# Fitting a minibinder to a cytochrome c domain-containing protein

The surface this binder covers is a patch of helices and loops, with aromatic side chains flanked by acidic ones. It belongs to a cytochrome c domain-containing protein from *Devosia epidermidihirudinis*.

Target sequence: MPSFVIASTTAYAEDNLPSASFTAAQAQRGHDQYRRNCLDCHGENLDDGEFGGAPLRGNSFRSKWFDSNADFLFDYMQAAMPPDRPGTLSDATYADILAYVLSRNNVAAGSAELPSNFDALAELMIRQ

Starting binder, 64 residues: QSDDEDDRREFRFPLRNLPRYYRRYRRLGHSPAYFARQFFPQARKFGGVDLDEVRRRIAAVIAQ

A model of the two together, with the target as the first chain:
């Protein structure tokens, strides 16, 4: 089978991926799920939880996860969170929670939902 | 106080997931060089990461 080399490896693979976006409705669902699943460890302000959860807002959070493909954070959330039952929420719930966290880190809502699959998220960059 | 909270206040870099990330990016049509340009800076953003080990693991997964 001959290979098609139509897809450019240099023109598309550079820093031109679109920024991750979410809808306001998605972020609201994420807020509800955050309150159910994340609040005790991360706090109402995403950095003030009582049980030592890592900050989900501010410079320490953005320095780790912004300017990176979105699948890195999504995979971390599924592999590690919530710490007593990691990976137990649905893919859609993790995406909704991620949308809420981004909304609290100066990412504006848009018209497209944040996808809930790793392949689509690998094609998005987390940016302000 | 910050020592007890550093493990929870710092995200741990999931180096063991490297082969899965590489396969994903290759399946999506990205070059090995593009993958390295995304994965290595991500790893560098974390404290406590052995960057020589990250380089070795990236090279190993690319060579397969």
């Amino acid at each position: 089978m001959p290979s098609f080399v139509i897809a450019s490896t240099t023109a598309y693979a550079e820093d031109n991926l679109p920024s991750a976006s979410f809808t306001a409705a998605q972020a609201q669902r994420g807020h509800d799920q955050y309150r159910r699943n994340c609040l005790d460890c991360h706090g109402e302000n995403l950095d003030d939880g009582e049980f030592g959860g890592a900050p989900l807002r501010g410079n320490s959070f953005r320095s780790k996860w912004f300017d990176s493909n979105a699948d890195f954070l999504f995979d971390y959330m599924q592999a590690a969170m919530p710490p007593d039952r990691p990976g137990t929420l649905s893919d859609a719930t993790y995406a909704d929670i991620l949308a809420y966290v981004l909304s609290r880190n100066n990412v504006a809502a848009g018209s497209a939902e944040l996808p809930s699959n790793f392949d689509a998220l690998a094609e998005l960059m987390i940016r302000q | 106080q910050s020592d007890d909270e550093d493990d929870r206040r710092e995200f741990r870099f999931p180096l063991r997931n490297l082969p899965r990330y590489y396969r994903r990016y290759r399946r999506l049509g990205h070059s090995p060089a593009y993958f390295a340009r995304q994965f290595f800076p991500q790893a560098r953003k974390f404290g406590g990461v052995d960057l020589d080990e990250v380089r070795r693991r990236i090279a190993a997964v690319i060579a397969q």

The binder lays two helices across the target's aromatic W65, F72 and Y76, acidic D71 and D75, and the loop from F66 to N69. All structures and binding effects here are predictions from computer models, not measurements. Each design makes replacements in the binder of the best design so far and is compared with it.

## R37→T

With R37→T, predicted binding comes out weaker than for the starting design. R37, in the binder's second helix, forms a salt bridge with target E14. Threonine is short and uncharged, holds no lasting contact, and the binder moves. The lost charge pair is a likely cause, and R37 stays.

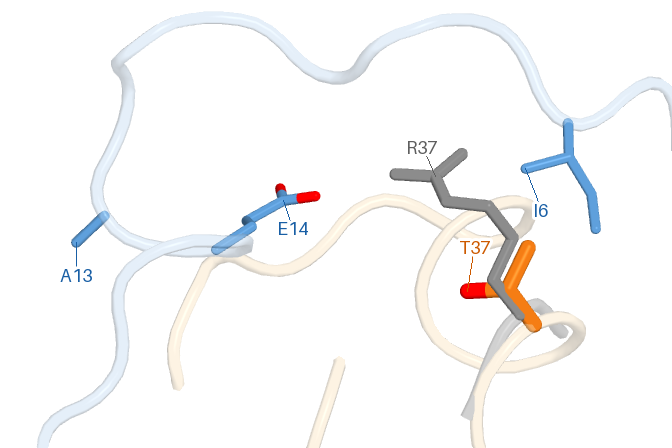
R37→T near target A13 and E14, with the old side chain gray, the new one orange and target residues blue. The close-ups each come from a single predicted structure, whose polar contacts are dashed; the text goes by what most predictions agree on, which may be fewer bonds.

## R20→M + R37→S

R20→M + R37→S leaves a weaker binder in the prediction. Binder R20, in the first helix, pairs with target D75, which methionine only grazes. Serine gives up the bridge to target E14, and the binder repositions. Either loss could contribute, and neither replacement is kept.

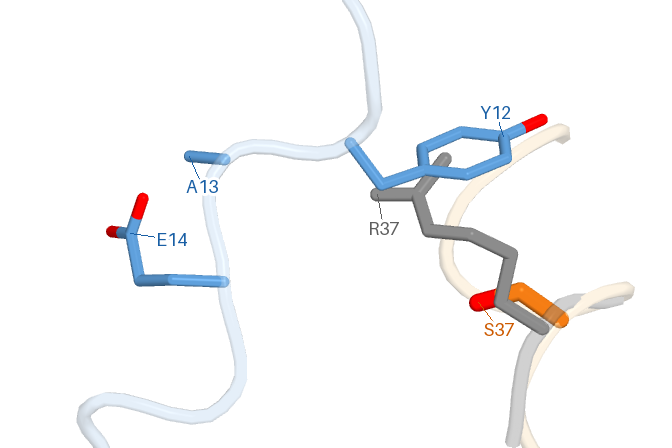
R37→S near target Y12, A13 and E14.

## Q38→Y + K45→D

Predicted affinity following Q38→Y + K45→D turns out far lower, and no reliable complex emerges. In the second helix, Q38 rests against target F72, while K45 lies along target K64 and hydrogen-bonds to S68 and the F66 backbone. Tyrosine may crowd the site, or aspartate may be repelled by nearby target D67. Both are dropped.

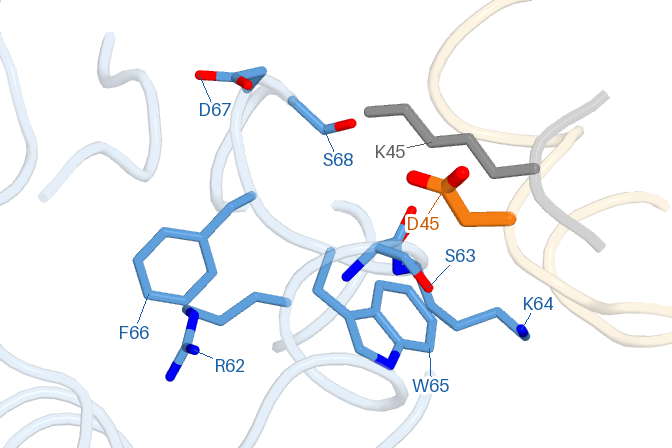
K45→D laid onto the earlier pose, beside target residues R62 to S68.

## Y25→E

Y25→E greatly weakens predicted affinity and leaves the binder's placement uncertain. Y25, in the first helix, sits against target N69, D71 and A122 and hydrogen-bonds to N69 and D71. Glutamate probably hurts twice, removing a broad ring and putting negative charge beside D71. The tyrosine stays.

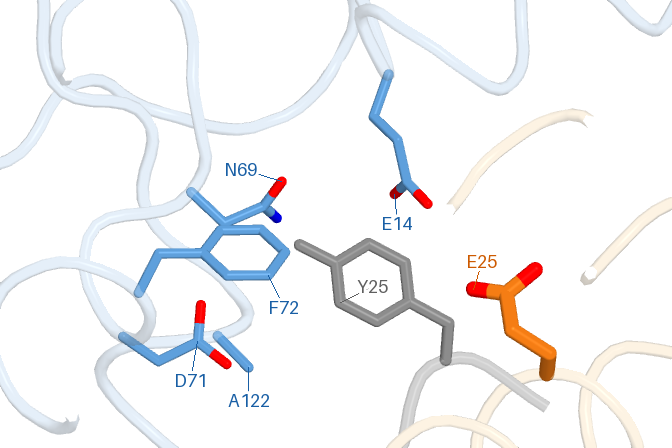
Y25→E among target N69, D71, F72 and A122.

## F13→H + F46→L

With F13→H + F46→L, modelled binding comes out stronger than for the best design so far. Position 13, in the first helix, has no stable contact before or after. In the loop after the second helix, F46 touches target K64 and W65, whereas leucine keeps only W65. The binder shifts, and its F11 leaves target Y76. These contacts do not explain the gain, but both replacements carry forward.

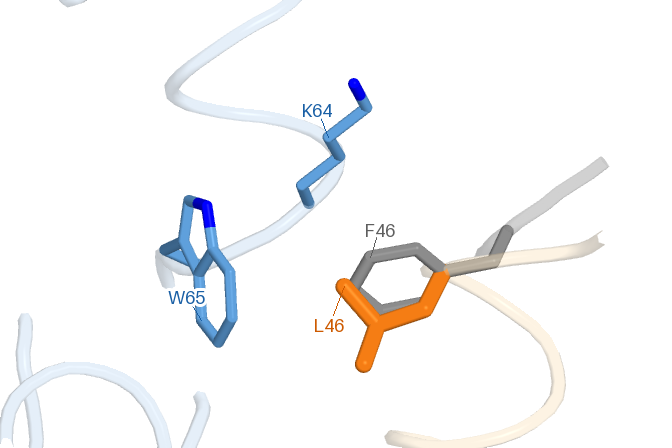
F46→L beside target K64 and W65.

## R9→Q + Y21→I

R9→Q + Y21→I yields a stronger predicted binder. Both sit in the first helix, where neither R9 nor Q9 engages the target consistently. Isoleucine keeps the tyrosine's contact with target F72 and D75 but cannot hydrogen-bond to D75.

As the binder resettles, its N17 hydrogen-bonds to target D75 and its Y25 to target N69. A smaller side chain may allow a better seat, though neither replacement is tested alone. Both are kept.

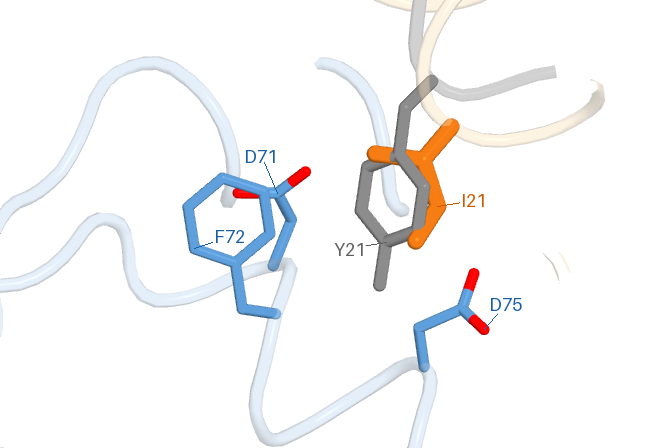
Y21→I beside target D71, F72 and D75.

## F39→Y + K45→E

Computed affinity following F39→Y + K45→E turns out far lower, with no dependable binding arrangement. F39, in the second helix, lies against target F72, where an added hydroxyl could be awkward to bury. K45 donates hydrogen bonds to the target backbone at F66 and D67, which a charged glutamate cannot do. Either could be responsible, and both are discarded.

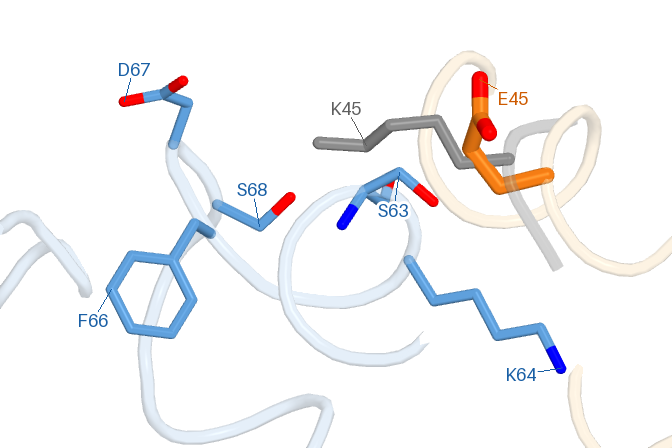
K45→E laid onto the earlier pose, near target K64, F66, D67 and S68.

## P14→F

P14→F improves predicted affinity for the target. Proline at this first-helix position makes no lasting contact, but phenylalanine reaches target W65, F72 and Y76. Burying a ring among those aromatics plausibly explains the gain, and removing proline may also steady the helix. Nearby, binder D7 gains a salt bridge to target K64, and binder Q9 a hydrogen bond to target Y76. The new phenylalanine is kept.

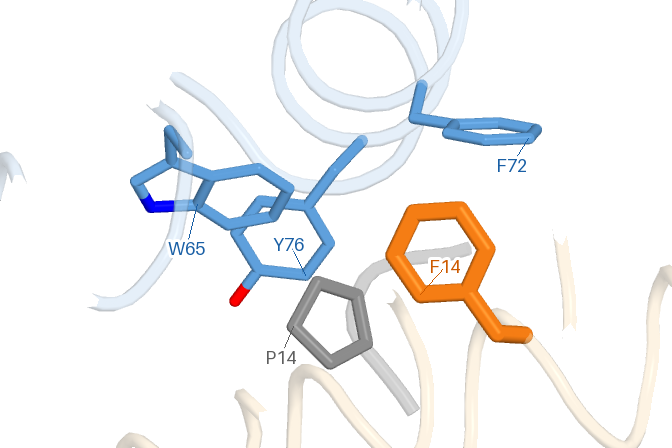
P14→F with target W65, F72 and Y76, the old binder laid onto the new pose.

## R24→Q

With R24→Q, predicted binding comes out far weaker, and the model cannot place the binder with confidence. From the first helix, R24 bridges target D71 and D75 and leans on F118. Glutamine can hydrogen-bond but is shorter and neutral, which suggests that this acidic spot needs arginine's charge and reach. R24 stays.

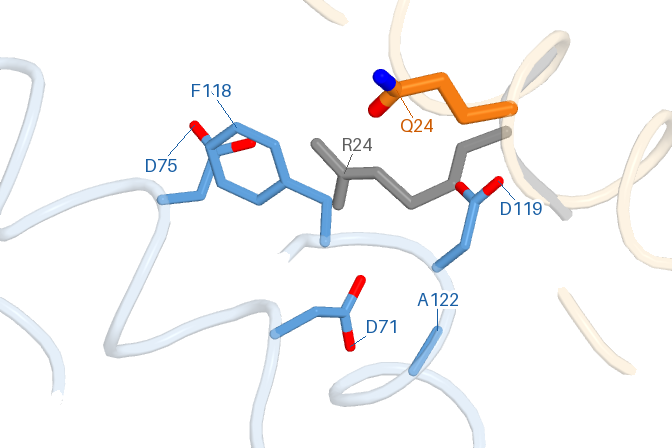
R24→Q laid onto the earlier pose, near target D71, D75 and F118.

## R20→M

R20→M on its own leaves a much weaker binder in the model. The salt bridge to target D75 disappears, and methionine finds no substitute. The binder also moves, parting its D6 from target A54 and its Q9 from target Y76. The charge pair appears to help hold the whole first helix in position, so R20 is retained.

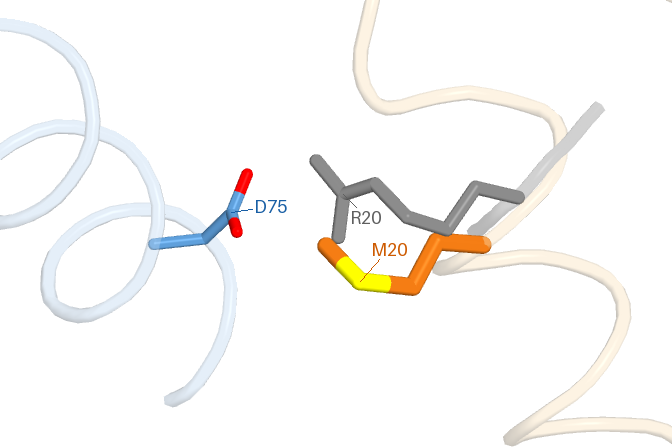
R20→M beside target D75.

## K45→L

Predicted affinity following K45→L turns out far lower, without a trustworthy complex. Leucine's side chain can replace none of lysine's hydrogen bonds to target F66, D67 and S68. Since it adds no negative charge, repulsion cannot be the whole story at this position. The target loop seems to prefer a polar neighbor, and K45 stays.

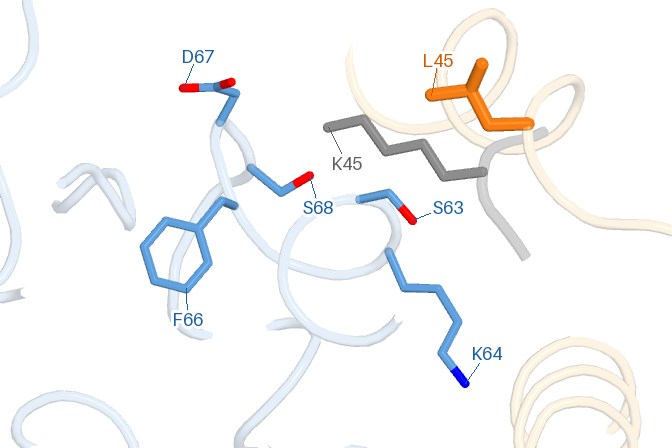
K45→L laid onto the earlier pose, near target K64, F66, D67 and S68.

## P19→G + H30→F

P19→G + H30→F sharply weakens computed affinity. Position 19, in the first helix, stays clear of the target with either residue. H30, in the loop between the helices, hydrogen-bonds to target E14 and E123, whereas phenylalanine loses touch and the binder shifts. The lost bonds may be the cause, but glycine could also loosen the helix. Neither is kept.

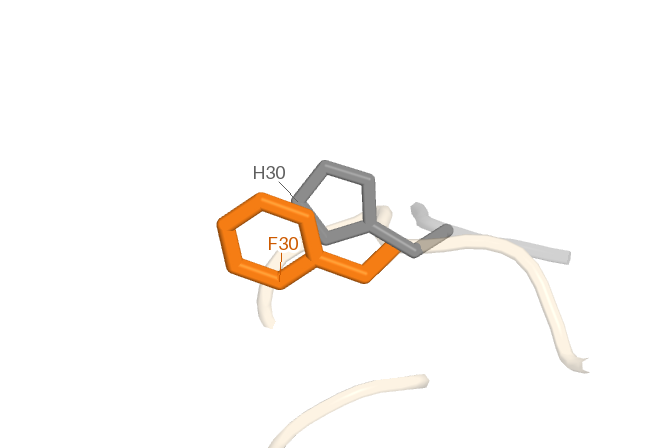
H30→F, with the old binder laid onto the new pose and no target residue close enough to draw.

## H30→F + Q38→L

With H30→F + Q38→L, modelled binding comes out far weaker, and no convincing arrangement is found. Phenylalanine again removes the groups that bond to target E14 and E123. Leucine puts a nonpolar side chain where Q38 meets target N69 and F72. H30→F is common to this design and the previous one, which casts suspicion on it without isolating it. Both replacements are dropped.

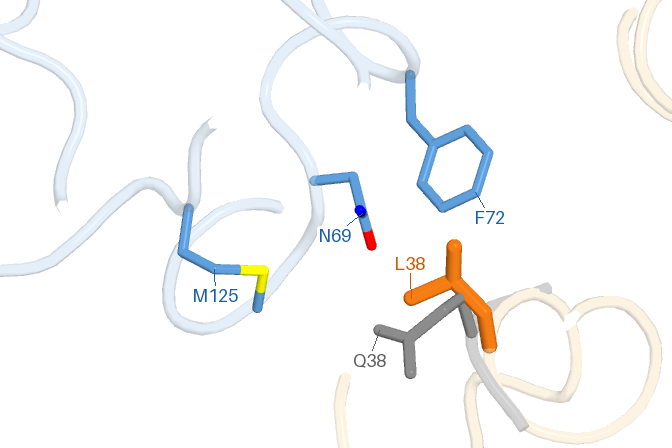
Q38→L laid onto the earlier pose, near target N69, F72 and M125.

## E10→I + P41→N

E10→I + P41→N makes for a stronger predicted binder. In the first helix, E10 pairs with target K64 and lies against W65 and Y76. Isoleucine gives up the salt bridge but offers those rings a nonpolar surface.

In the second helix, P41 has no regular partner, while asparagine hydrogen-bonds to target S68 and the D67 backbone. Binder Q38 also gains a hydrogen bond to target N69, although binder F14 loses contact with target Y76. Either replacement could supply the gain, and both carry forward.

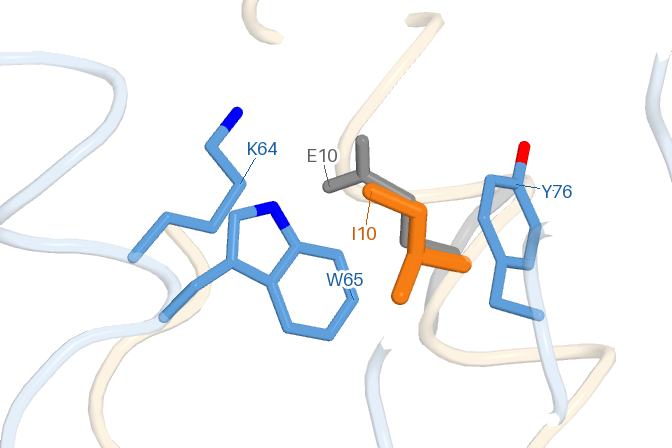
E10→I beside target K64, W65 and Y76.

## R37→T in a new setting

Predicted affinity following R37→T turns out about unchanged this time. R37 now only brushes target E14 and D15, so threonine's lack of contact probably costs little. In the starting design, the same replacement broke a salt bridge: a residue's value depends on how the binder sits. With no clear gain, R37 stays.

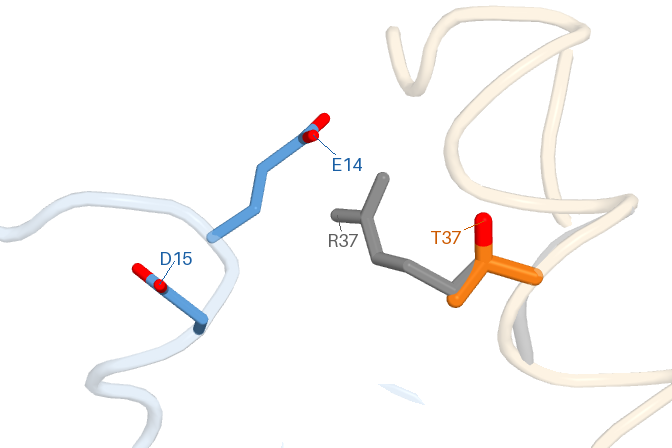
R37→T near target E14 and D15.

## I10→F + Y25→A

I10→F + Y25→A greatly reduces predicted affinity. F10 keeps contact with target W65 and Y76 and adds K64. Alanine, however, loses everything Y25 has with target N69, D71, F72 and A122, including the hydrogen bond to D71. Given the outcome of Y25→E, the missing tyrosine is the likelier cause, though a crowded F10 remains possible. Neither is kept.

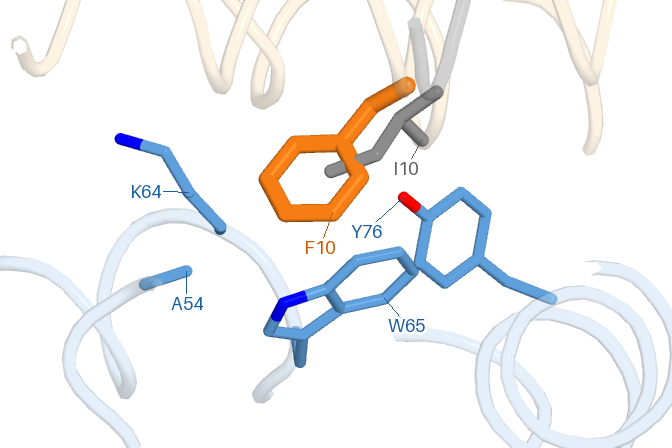
I10→F among target A54, K64, W65 and Y76.

## K45→S

With K45→S, predicted binding comes out about equal to the best design so far. Serine gives up lysine's bonds to target F66, D67 and S68, and binder N41 loses its bonds to that loop too. Yet serine still touches target K64 and hydrogen-bonds to its backbone.

Positive charge is therefore dispensable in this setting. What lysine and serine share, unlike leucine or the acids, is a side chain that can donate a hydrogen bond. K45 is retained.

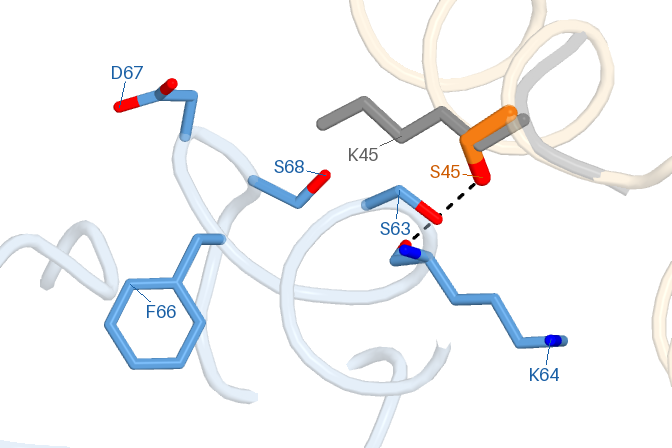
K45→S beside target K64, F66, D67 and S68.

## I10→A + Q38→K

I10→A + Q38→K leaves a weaker binder by prediction. Alanine still touches target Y76 but no longer reaches W65. K38 keeps the hydrogen bond to target N69 and adds a salt bridge to D15. Meanwhile, binder F39 leaves target F72, and binder H30 and N41 lose hydrogen bonds to target E14 and D67, respectively. The new charge pair apparently cannot offset these losses, and both replacements are dropped.

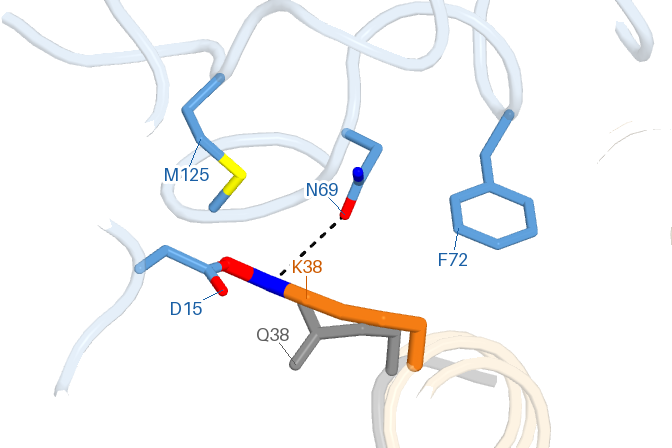
Q38→K near target D15, N69, F72 and M125.

## What this target wants from a binder

The best design overall carries R9→Q + E10→I + F13→H + P14→F + Y21→I + P41→N + F46→L. It is predicted to bind far better than the start, with a confidently modelled interface.

Final binder: QSDDEDDRQIFRHFLRNLPRIYRRYRRLGHSPAYFARQFFNQARKLGGVDLDEVRRRIAAVIAQ

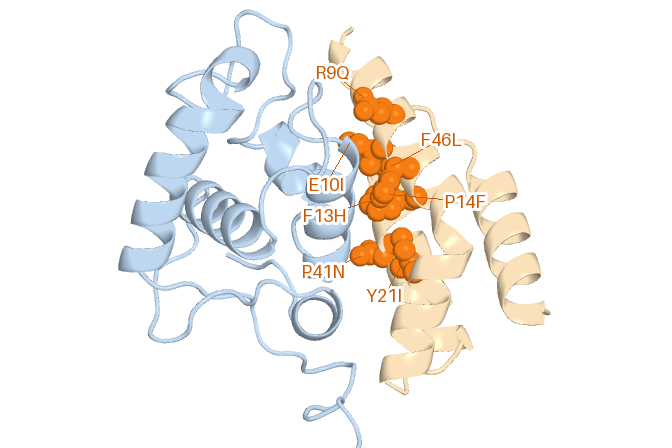
The final complex, with the target pale blue, the binder pale orange and side chains that differ from the start shown as orange spheres.

The predictions favor nonpolar cover for the target's aromatic patch. Binder F14 meets target W65 and F72 and is the only improvement traced to a single replacement. Binder I10 and F39 extend that cover, while Q9 and H13 lie against target Y76.

At target D71 and D75, the predictions favor arginines at binder positions 20 and 24, alongside a tyrosine at 25 that supplies both a ring and a hydrogen bond. Histidine at 30 appears to suit target E14 and E123, though it is never replaced alone.

Along the target's K64 to N69 stretch, they favor hydrogen-bond donors, as in binder Q38, N41, Q42 and K45, with serine an acceptable alternative at 45. Position 37 is tolerant once its salt bridge has faded.

The models argue against removing the charge at binder 20 or 24, losing the ring at 25, or placing leucine at 45. Acids at 45 and phenylalanine at 30 are also best avoided, although that evidence comes only from paired replacements.